The target was a tetratricopeptide repeat protein from Chryseobacterium.

Target sequence: MNNITKRLENIKKLQAKRWENEEENWDEISELLINELDEILLIESENTVALINLGAIYSDLGENEKAMYCLKQALNLGSEDKNLYINLAIVMVGLGMHAEEYHEYLEIAEDKEEDPLTFKAYFDPQSH

Starting minibinder sequence: MEKLKKLLKELAEAIEKEDYERIRDTVIEILKNSPQIDPSDFVKIKQPAVNTVRKISNKKSDEVKDHLEELYDHLSEILK

In silico complex, binder last:
Amino acid sequence: MNNITKRLENIKKLQAKRWENEEENWDEISELLINELDEILLIESENTVALINLGAIYSDLGENEKAMYCLKQALNLGSEDKNLYINLAIVMVGLGMHAEEYHEYLEIAEDKEEDPLTFKAYFDPQSH
Amino acid sequence: MEKLKKLLKELAEAIEKEDYERIRDTVIEILKNSPQIDPSDFVKIKQPAVNTVRKISNKKSDEVKDHLEELYDHLSEILK
Repeated sequence: MNNITKRLENIKKLQAKRWENEEENWDEISELLINELDEILLIESENTVALINLGAIYSDLGENEKAMYCLKQALNLGSEDKNLYINLAIVMVGLGMHAEEYHEYLEIAEDKEEDPLTFKAYFDPQSH
Repeated sequence: MEKLKKLLKELAEAIEKEDYERIRDTVIEILKNSPQIDPSDFVKIKQPAVNTVRKISNKKSDEVKDHLEELYDHLSEILK
């Protein structure tokens, strides 16, 4: 039986490898991450951790519209994860949105707890 | 901000020598120190920094010039 939590733990470890010195497989790792997150969402379509992390990967790839789609779904599903709001703000800035919109999310994020299985839209070596 | 100013100097040296491994390592350190930067300034450097790391990591260092110039120019402006 697949353990979704275990798979999400492995995804977080794998995403951090993209930022290790001498890493030569950045795009290949990103593709593996997307495939794994998509498989999790086929099993649990409302898994907000997977949506938040998929949004972070798309943001790192510069695919901000796809990133926004994933993050908005997690928001609509009721996630209050700190990394959701941080990733929303990062993606909104990447889309050229006004400061008042993304600053609101950054203010919300200040009071939120970080899910240990989610990560930010850019390198985050301390994923607590 | 003094750490970021030092990293910018190290980046300039690595660029001059075309030392792509050192460029990549320095850009990763810049990203690690980016929480010191206001979010609206960070967005100007995030994508060119990530693209620099990505291209060098994929052995496409010949494609980094525009990203690296964009990163350097924006970071220099932020740190004035």

All structures were computed models, and all binding outcomes were predictions drawn from them rather than measurements.

## Design 1: M1->G

The binder mutation M1->G probably left predicted binding just as tight. Neither methionine nor glycine made lasting contact with the target from this terminal position. The starting binder remained the parent sequence, the best so far and the basis for the next design.

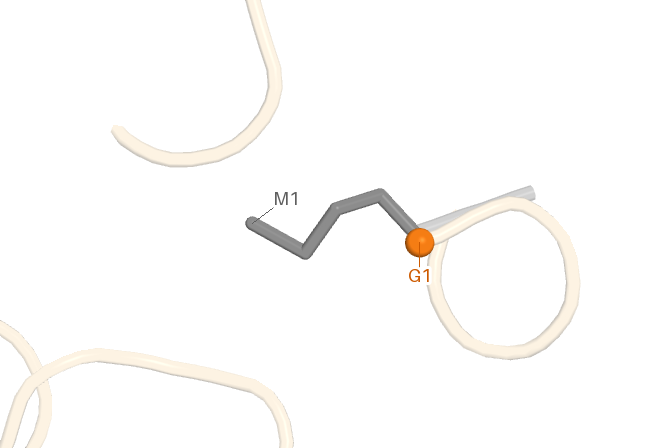
M1->G, with the old side chain gray and the new one orange; target residues, blue in other close-ups, are too distant to appear. These views use one predicted model apiece and draw its polar contacts as dashes; some don't hold up in repeat predictions, and the text doesn't count them.

## Design 2: S40->V and F42->L

With S40->V and F42->L, both in helix 3, predicted affinity stayed about where it was. Valine gained packing against target H103, while leucine lost the contact that phenylalanine had made with target Y122. Binder Q47 now met Y122, but binder K46 lost its bonds to target S59 and D60. These gains and losses may have cancelled, and neither mutation was kept.

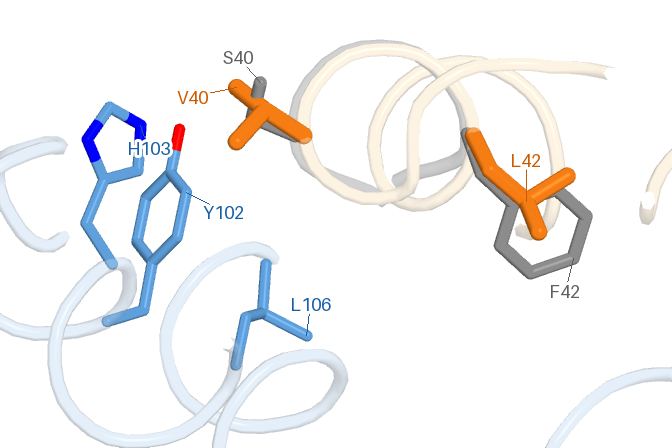
S40->V and F42->L near target Y102, H103 and L106, with the old binder laid onto the new pose.

## Design 3: R54->K

R54->K, in helix 3, was predicted to make a looser binder than the parent sequence. Arginine had rested against target W26 and L61 and formed a salt bridge with target D27. With lysine, the binder could not be placed reliably. Positive charge alone thus seemed insufficient, perhaps because lysine lacks the flat guanidinium group that can both lie against a ring and pair with a carboxylate.

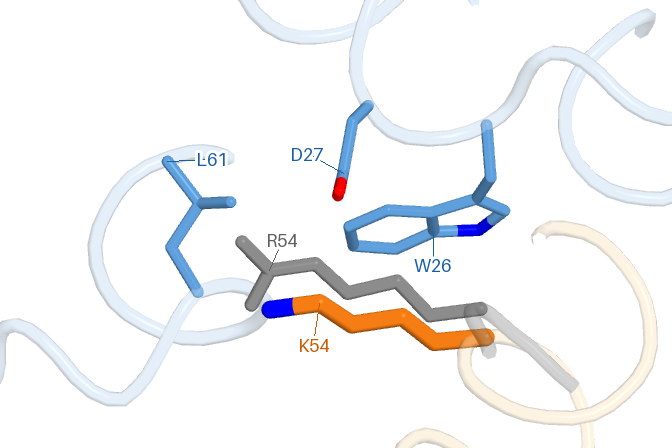
R54->K beside target W26, D27 and L61.

## Design 4: V43->W and R54->F

V43->W and R54->F left the modelled binder holding the target far less tightly, with no dependable bound arrangement. Binder V43, in helix 3, had touched target V93, where tryptophan may have been too bulky. Phenylalanine at position 54 could not replace the salt bridge to target D27. Either mutation could have caused the loss.

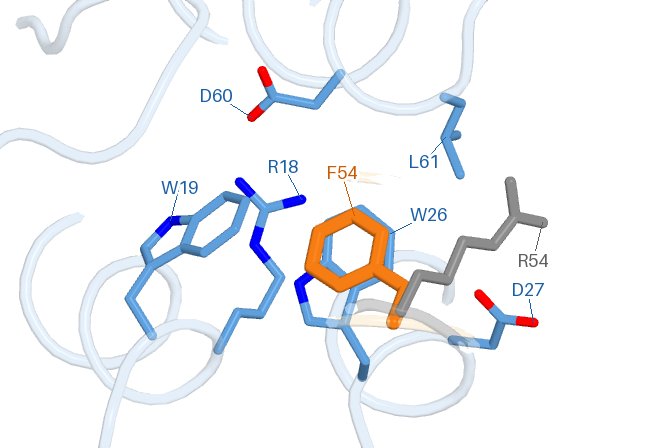
R54->F laid onto the parent pose, near target W19, W26, D27 and L61.

## Design 5: R54->Y

With R54->Y alone, computed affinity fell sharply, and the binder's position became uncertain. Tyrosine offered a flat surface and a hydrogen-bonding group, but no charge to complement target D27. Together with the lysine result, this suggested that the site beside target W26 and L61 needed both the shape and the charge of arginine.

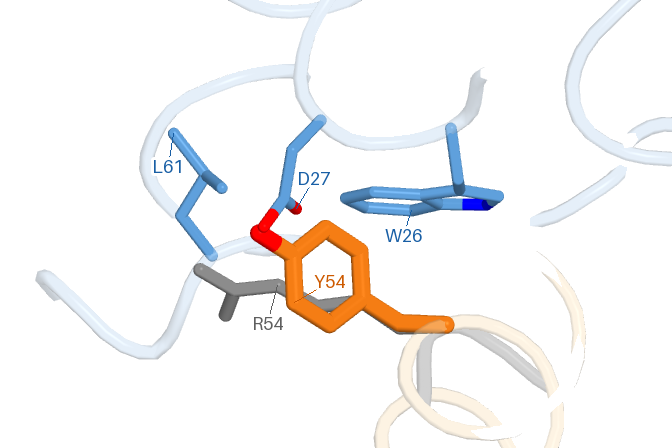
R54->Y laid onto the parent pose, beside target W26, D27 and L61.

## Design 6: F42->Y and V53->D

F42->Y and V53->D, in helix 3, were predicted to make a much looser binder. Binder F42 had lain against target Y122 and binder V53 against target W19, but the variant gave no trustworthy complex. Burying aspartate against tryptophan would strip water from a charge without supplying a partner. That was a plausible cause, although the added hydroxyl at position 42 could not be excluded.

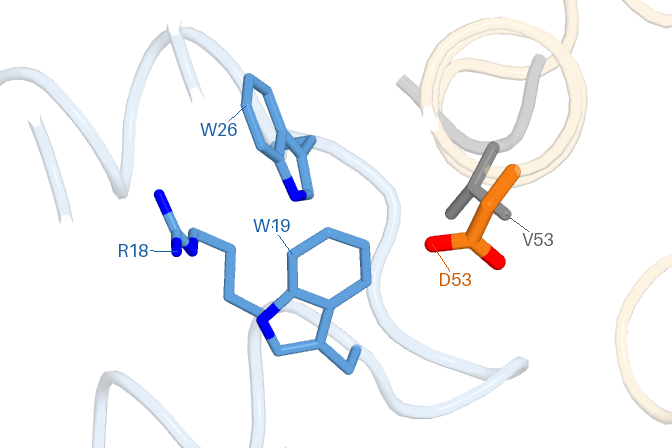
V53->D near target R18, W19 and W26.

## Design 7: K32->Y and Q47->Y

K32->Y and Q47->Y left predicted binding less tight. In helix 2, binder K32 had leaned on target F123, while in helix 3, binder Q47 had only grazed target S59, D60 and G62. Rigid rings may have fitted poorly where flexible polar chains had been, but the new complex was too uncertain to tell. The parent sequence was still the starting binder.

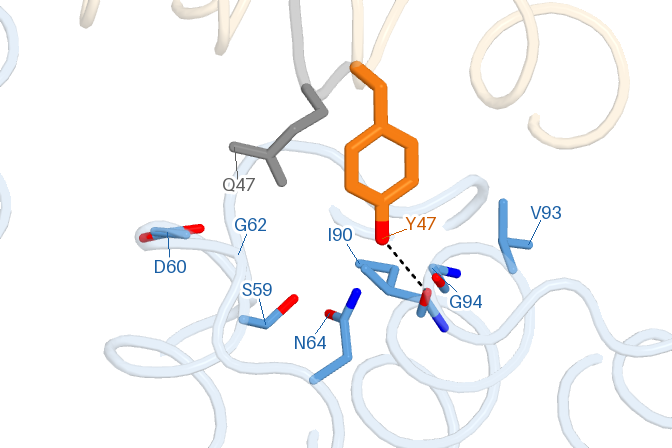
Q47->Y among target S59, D60, G62, N64 and I90.

## Design 8: I28->V and V64->A

With I28->V in helix 2 and V64->A in helix 4, predicted affinity rose greatly, and this design became the parent sequence. Direct contacts explained little. Binder I28 had brushed target W19, E20 and N21, valine brushed only W19, and position 64 had no lasting target contact before or after.

The larger changes lay elsewhere. Binder L31 gained packing against target W19, binder P35 settled against target Y122, and the backbone of binder I37 formed a hydrogen bond to that tyrosine. Meanwhile, binder K46 gave up its contacts with target S59, D60 and Y122. The smaller side chains may have let the helices repack and present helix 2 more closely, though neither mutation could be credited alone.

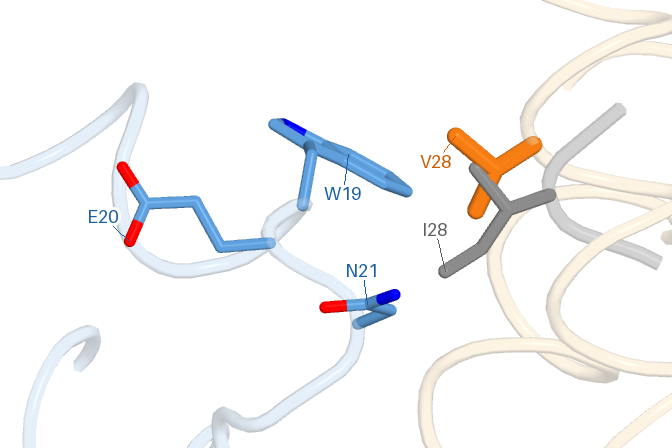
I28->V near target W19, E20 and N21.

## Design 9: N51->A

N51->A, in helix 3, was predicted to make a tighter binder than the parent sequence. Asparagine had made only glancing contact with target D60, and alanine made no persistent contact, so new packing did not explain the gain. Alanine may have stabilized the helix or removed a poorly satisfied polar group. It joined V28 and A64 in the parent sequence.

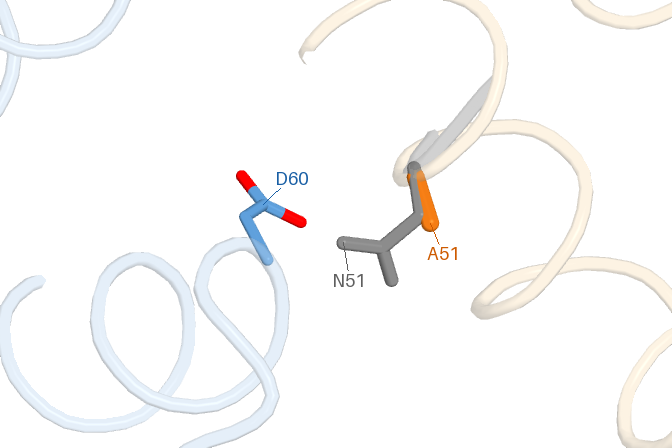
N51->A beside target D60.

## Design 10: K46->R

K46->R, in helix 3, probably left the modelled complex just as tight. Like lysine, arginine touched target I90 and hydrogen-bonded to the backbone of target A121. It added a salt bridge to target D60, while binder S34 gained a hydrogen bond to the backbone of target F123. The cost of taking these polar groups out of water may have offset the new bonds. K46 was retained.

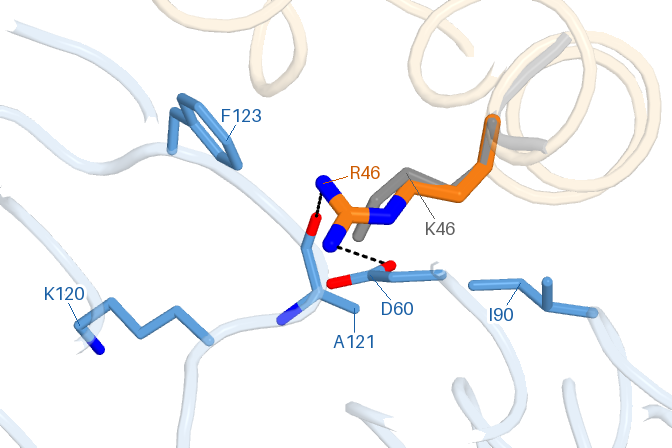
K46->R among target D60, I90, K120, A121 and F123.

## Design 11: R54->D

With R54->D, expected affinity fell steeply, and no reliable binding geometry emerged. Aspartate was probably too short to reproduce arginine's packing against target W26 and L61, and it would face target D27 with a like charge. The improved parent sequence evidently still depended on R54.

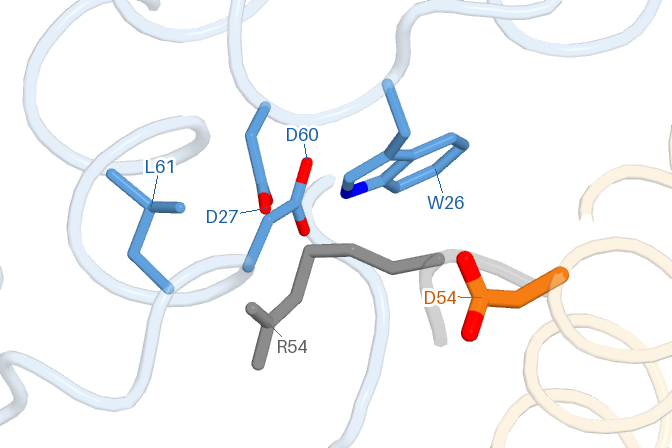
R54->D near target W26, D27, D60 and L61.

## Design 12: Q47->N and N58->D

Q47->N and N58->D, both in helix 3, were predicted to make a far looser binder. In the parent sequence, Q47 by now hydrogen-bonded to target S59 and N64 and lay against target I90. Asparagine, one methylene shorter, lost those bonds and merely skimmed target I90 and G94.

Binder N58 had hydrogen-bonded to target D27. Aspartate bonded to the backbone of target W26 and D27, but brought like charges together. Elsewhere, binder P35 and I37 lost their hold on target Y122, binder L31 moved from target F123 to Y122, and binder K46 regained its bonds to target S59 and D60. The pair was discarded.

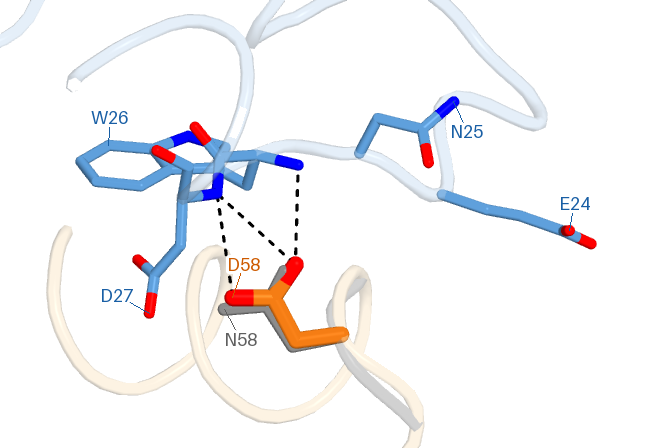
N58->D near target E24, N25, W26 and D27.

## Design 13: N58->D

N58->D alone left predicted binding about as tight as before and was not kept. Aspartate again packed against target W26 and D27 and bonded to their backbone, perhaps balancing repulsion from the D27 side chain. This comparison pointed to Q47->N as the main source of the loss in design 12, and so to the importance of glutamine's reach.

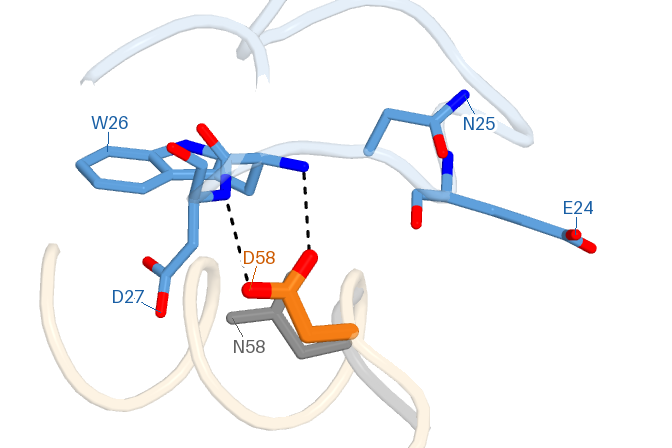
N58->D on its own, beside target E24, N25, W26 and D27.

## Design 14: K59->E

With K59->E, in the loop after helix 3, computed affinity was essentially unchanged. K59 had formed a salt bridge with target E24 in the starting complex, but had no stable partner in the current parent sequence. Glutamate found none either, which may explain why charge reversal was tolerated. Lysine stayed.

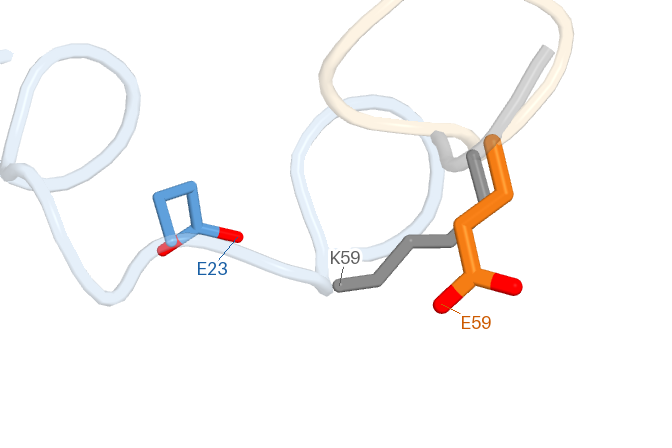
K59->E near target E23.

## Design 15: D25->E and V43->I

D25->E and V43->I were predicted to make a much looser binder than the parent sequence. In helix 2, binder D25 had lightly touched target N21, and glutamate made no lasting contact. Binder V43 had nestled among target A89, I90, V93, Y102 and L106, whereas isoleucine lost I90 and Y102.

Binder P35 and I37 also released target Y122, and binder F42 left target A121, although binder K46 gained contacts with target D60 and Y122. One extra carbon in a snug pocket may have displaced the binder, but the two mutations were not separated.

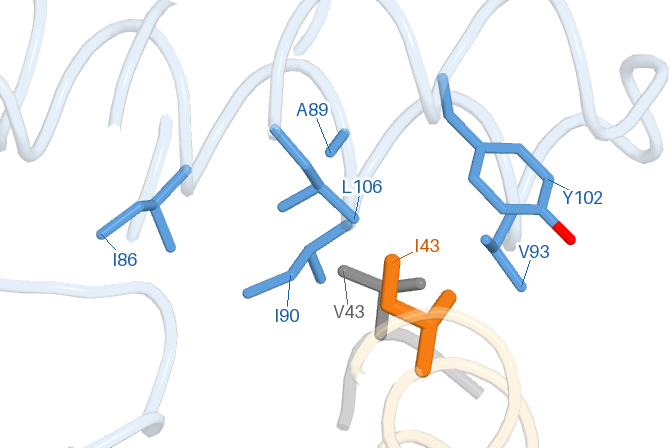
V43->I among target I86, A89, I90, V93, Y102 and L106.

## Design 16: K59->M

K59->M left the modelled binder holding the target far less tightly, without a well-defined bound position. The contacts did not explain this, since the loop lysine had no regular target partner. Nor was loss of positive charge a sufficient reason, as glutamate had been tolerated. The loop may simply have favored a hydrophilic residue.

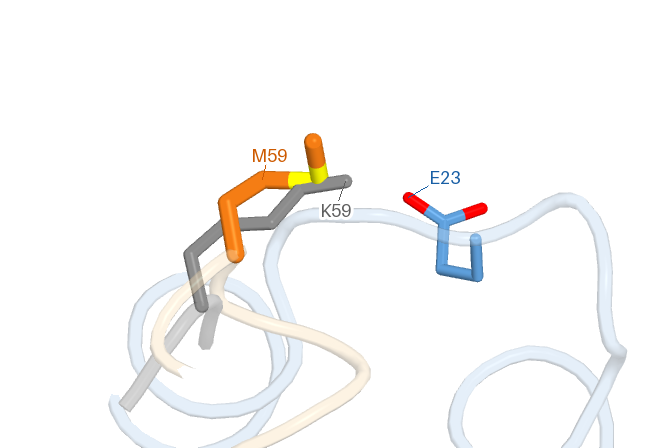
K59->M near target E23.

## Design 17: V53->A and R54->F

With V53->A and R54->F, predicted affinity dropped greatly, and the complex could not be modelled with confidence. Alanine offered less surface than valine to target W19, and phenylalanine could not pair with target D27 as arginine had. Their separate effects were unknown, but the result agreed with every other replacement of R54.

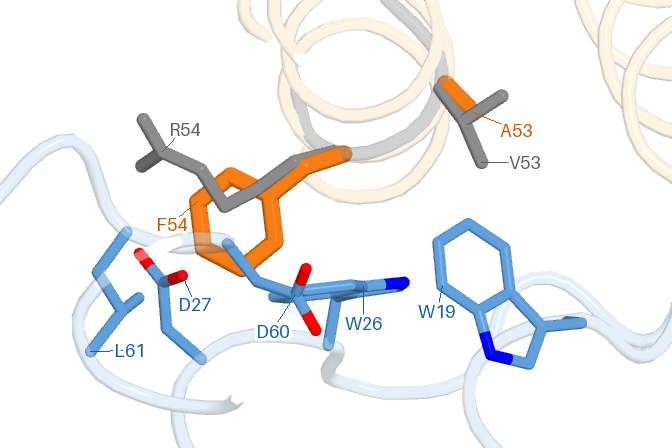
V53->A and R54->F laid onto the parent pose, near target W19, W26, D27 and L61.

## The final sequence and what the predictions favored

Design 9 was the best overall. It carried I28->V, N51->A and V64->A, had a confidently modelled interface, and was predicted to bind far more tightly than the starting binder.

Final sequence: MEKLKKLLKELAEAIEKEDYERIRDTVVEILKNSPQIDPSDFVKIKQPAVATVRKISNKKSDEAKDHLEELYDHLSEILK

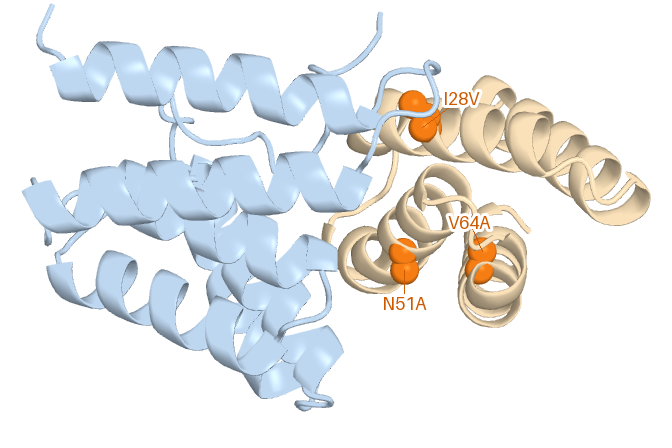
The final complex, with the target pale blue, the binder pale orange and the side chains that differ from the start as orange spheres.

The predictions favored a binder whose helix 3 combined compact hydrophobic residues with long polar ones. Binder V43 filled the pocket around target I90 and Y102, while binder V50 and V53 covered target W19. Glutamine at position 47 reached target S59 and N64. Arginine at position 54, the best-supported requirement, supplied both packing against target W26 and L61 and a charge partner for target D27.

Alongside these, binder L31, K32, P35, F42 and the I37 backbone held the target loop containing Y122 and F123. The predicted gains came with smaller residues at the margin of the interface or away from it, namely V28 with A64, and then A51, whereas an added salt bridge at position 46 brought no clear benefit. The predictions argued against replacing R54 or placing methionine at position 59 and, less certainly because the mutations came in pairs, against shortening Q47, enlarging V43, or making V53 smaller or charged.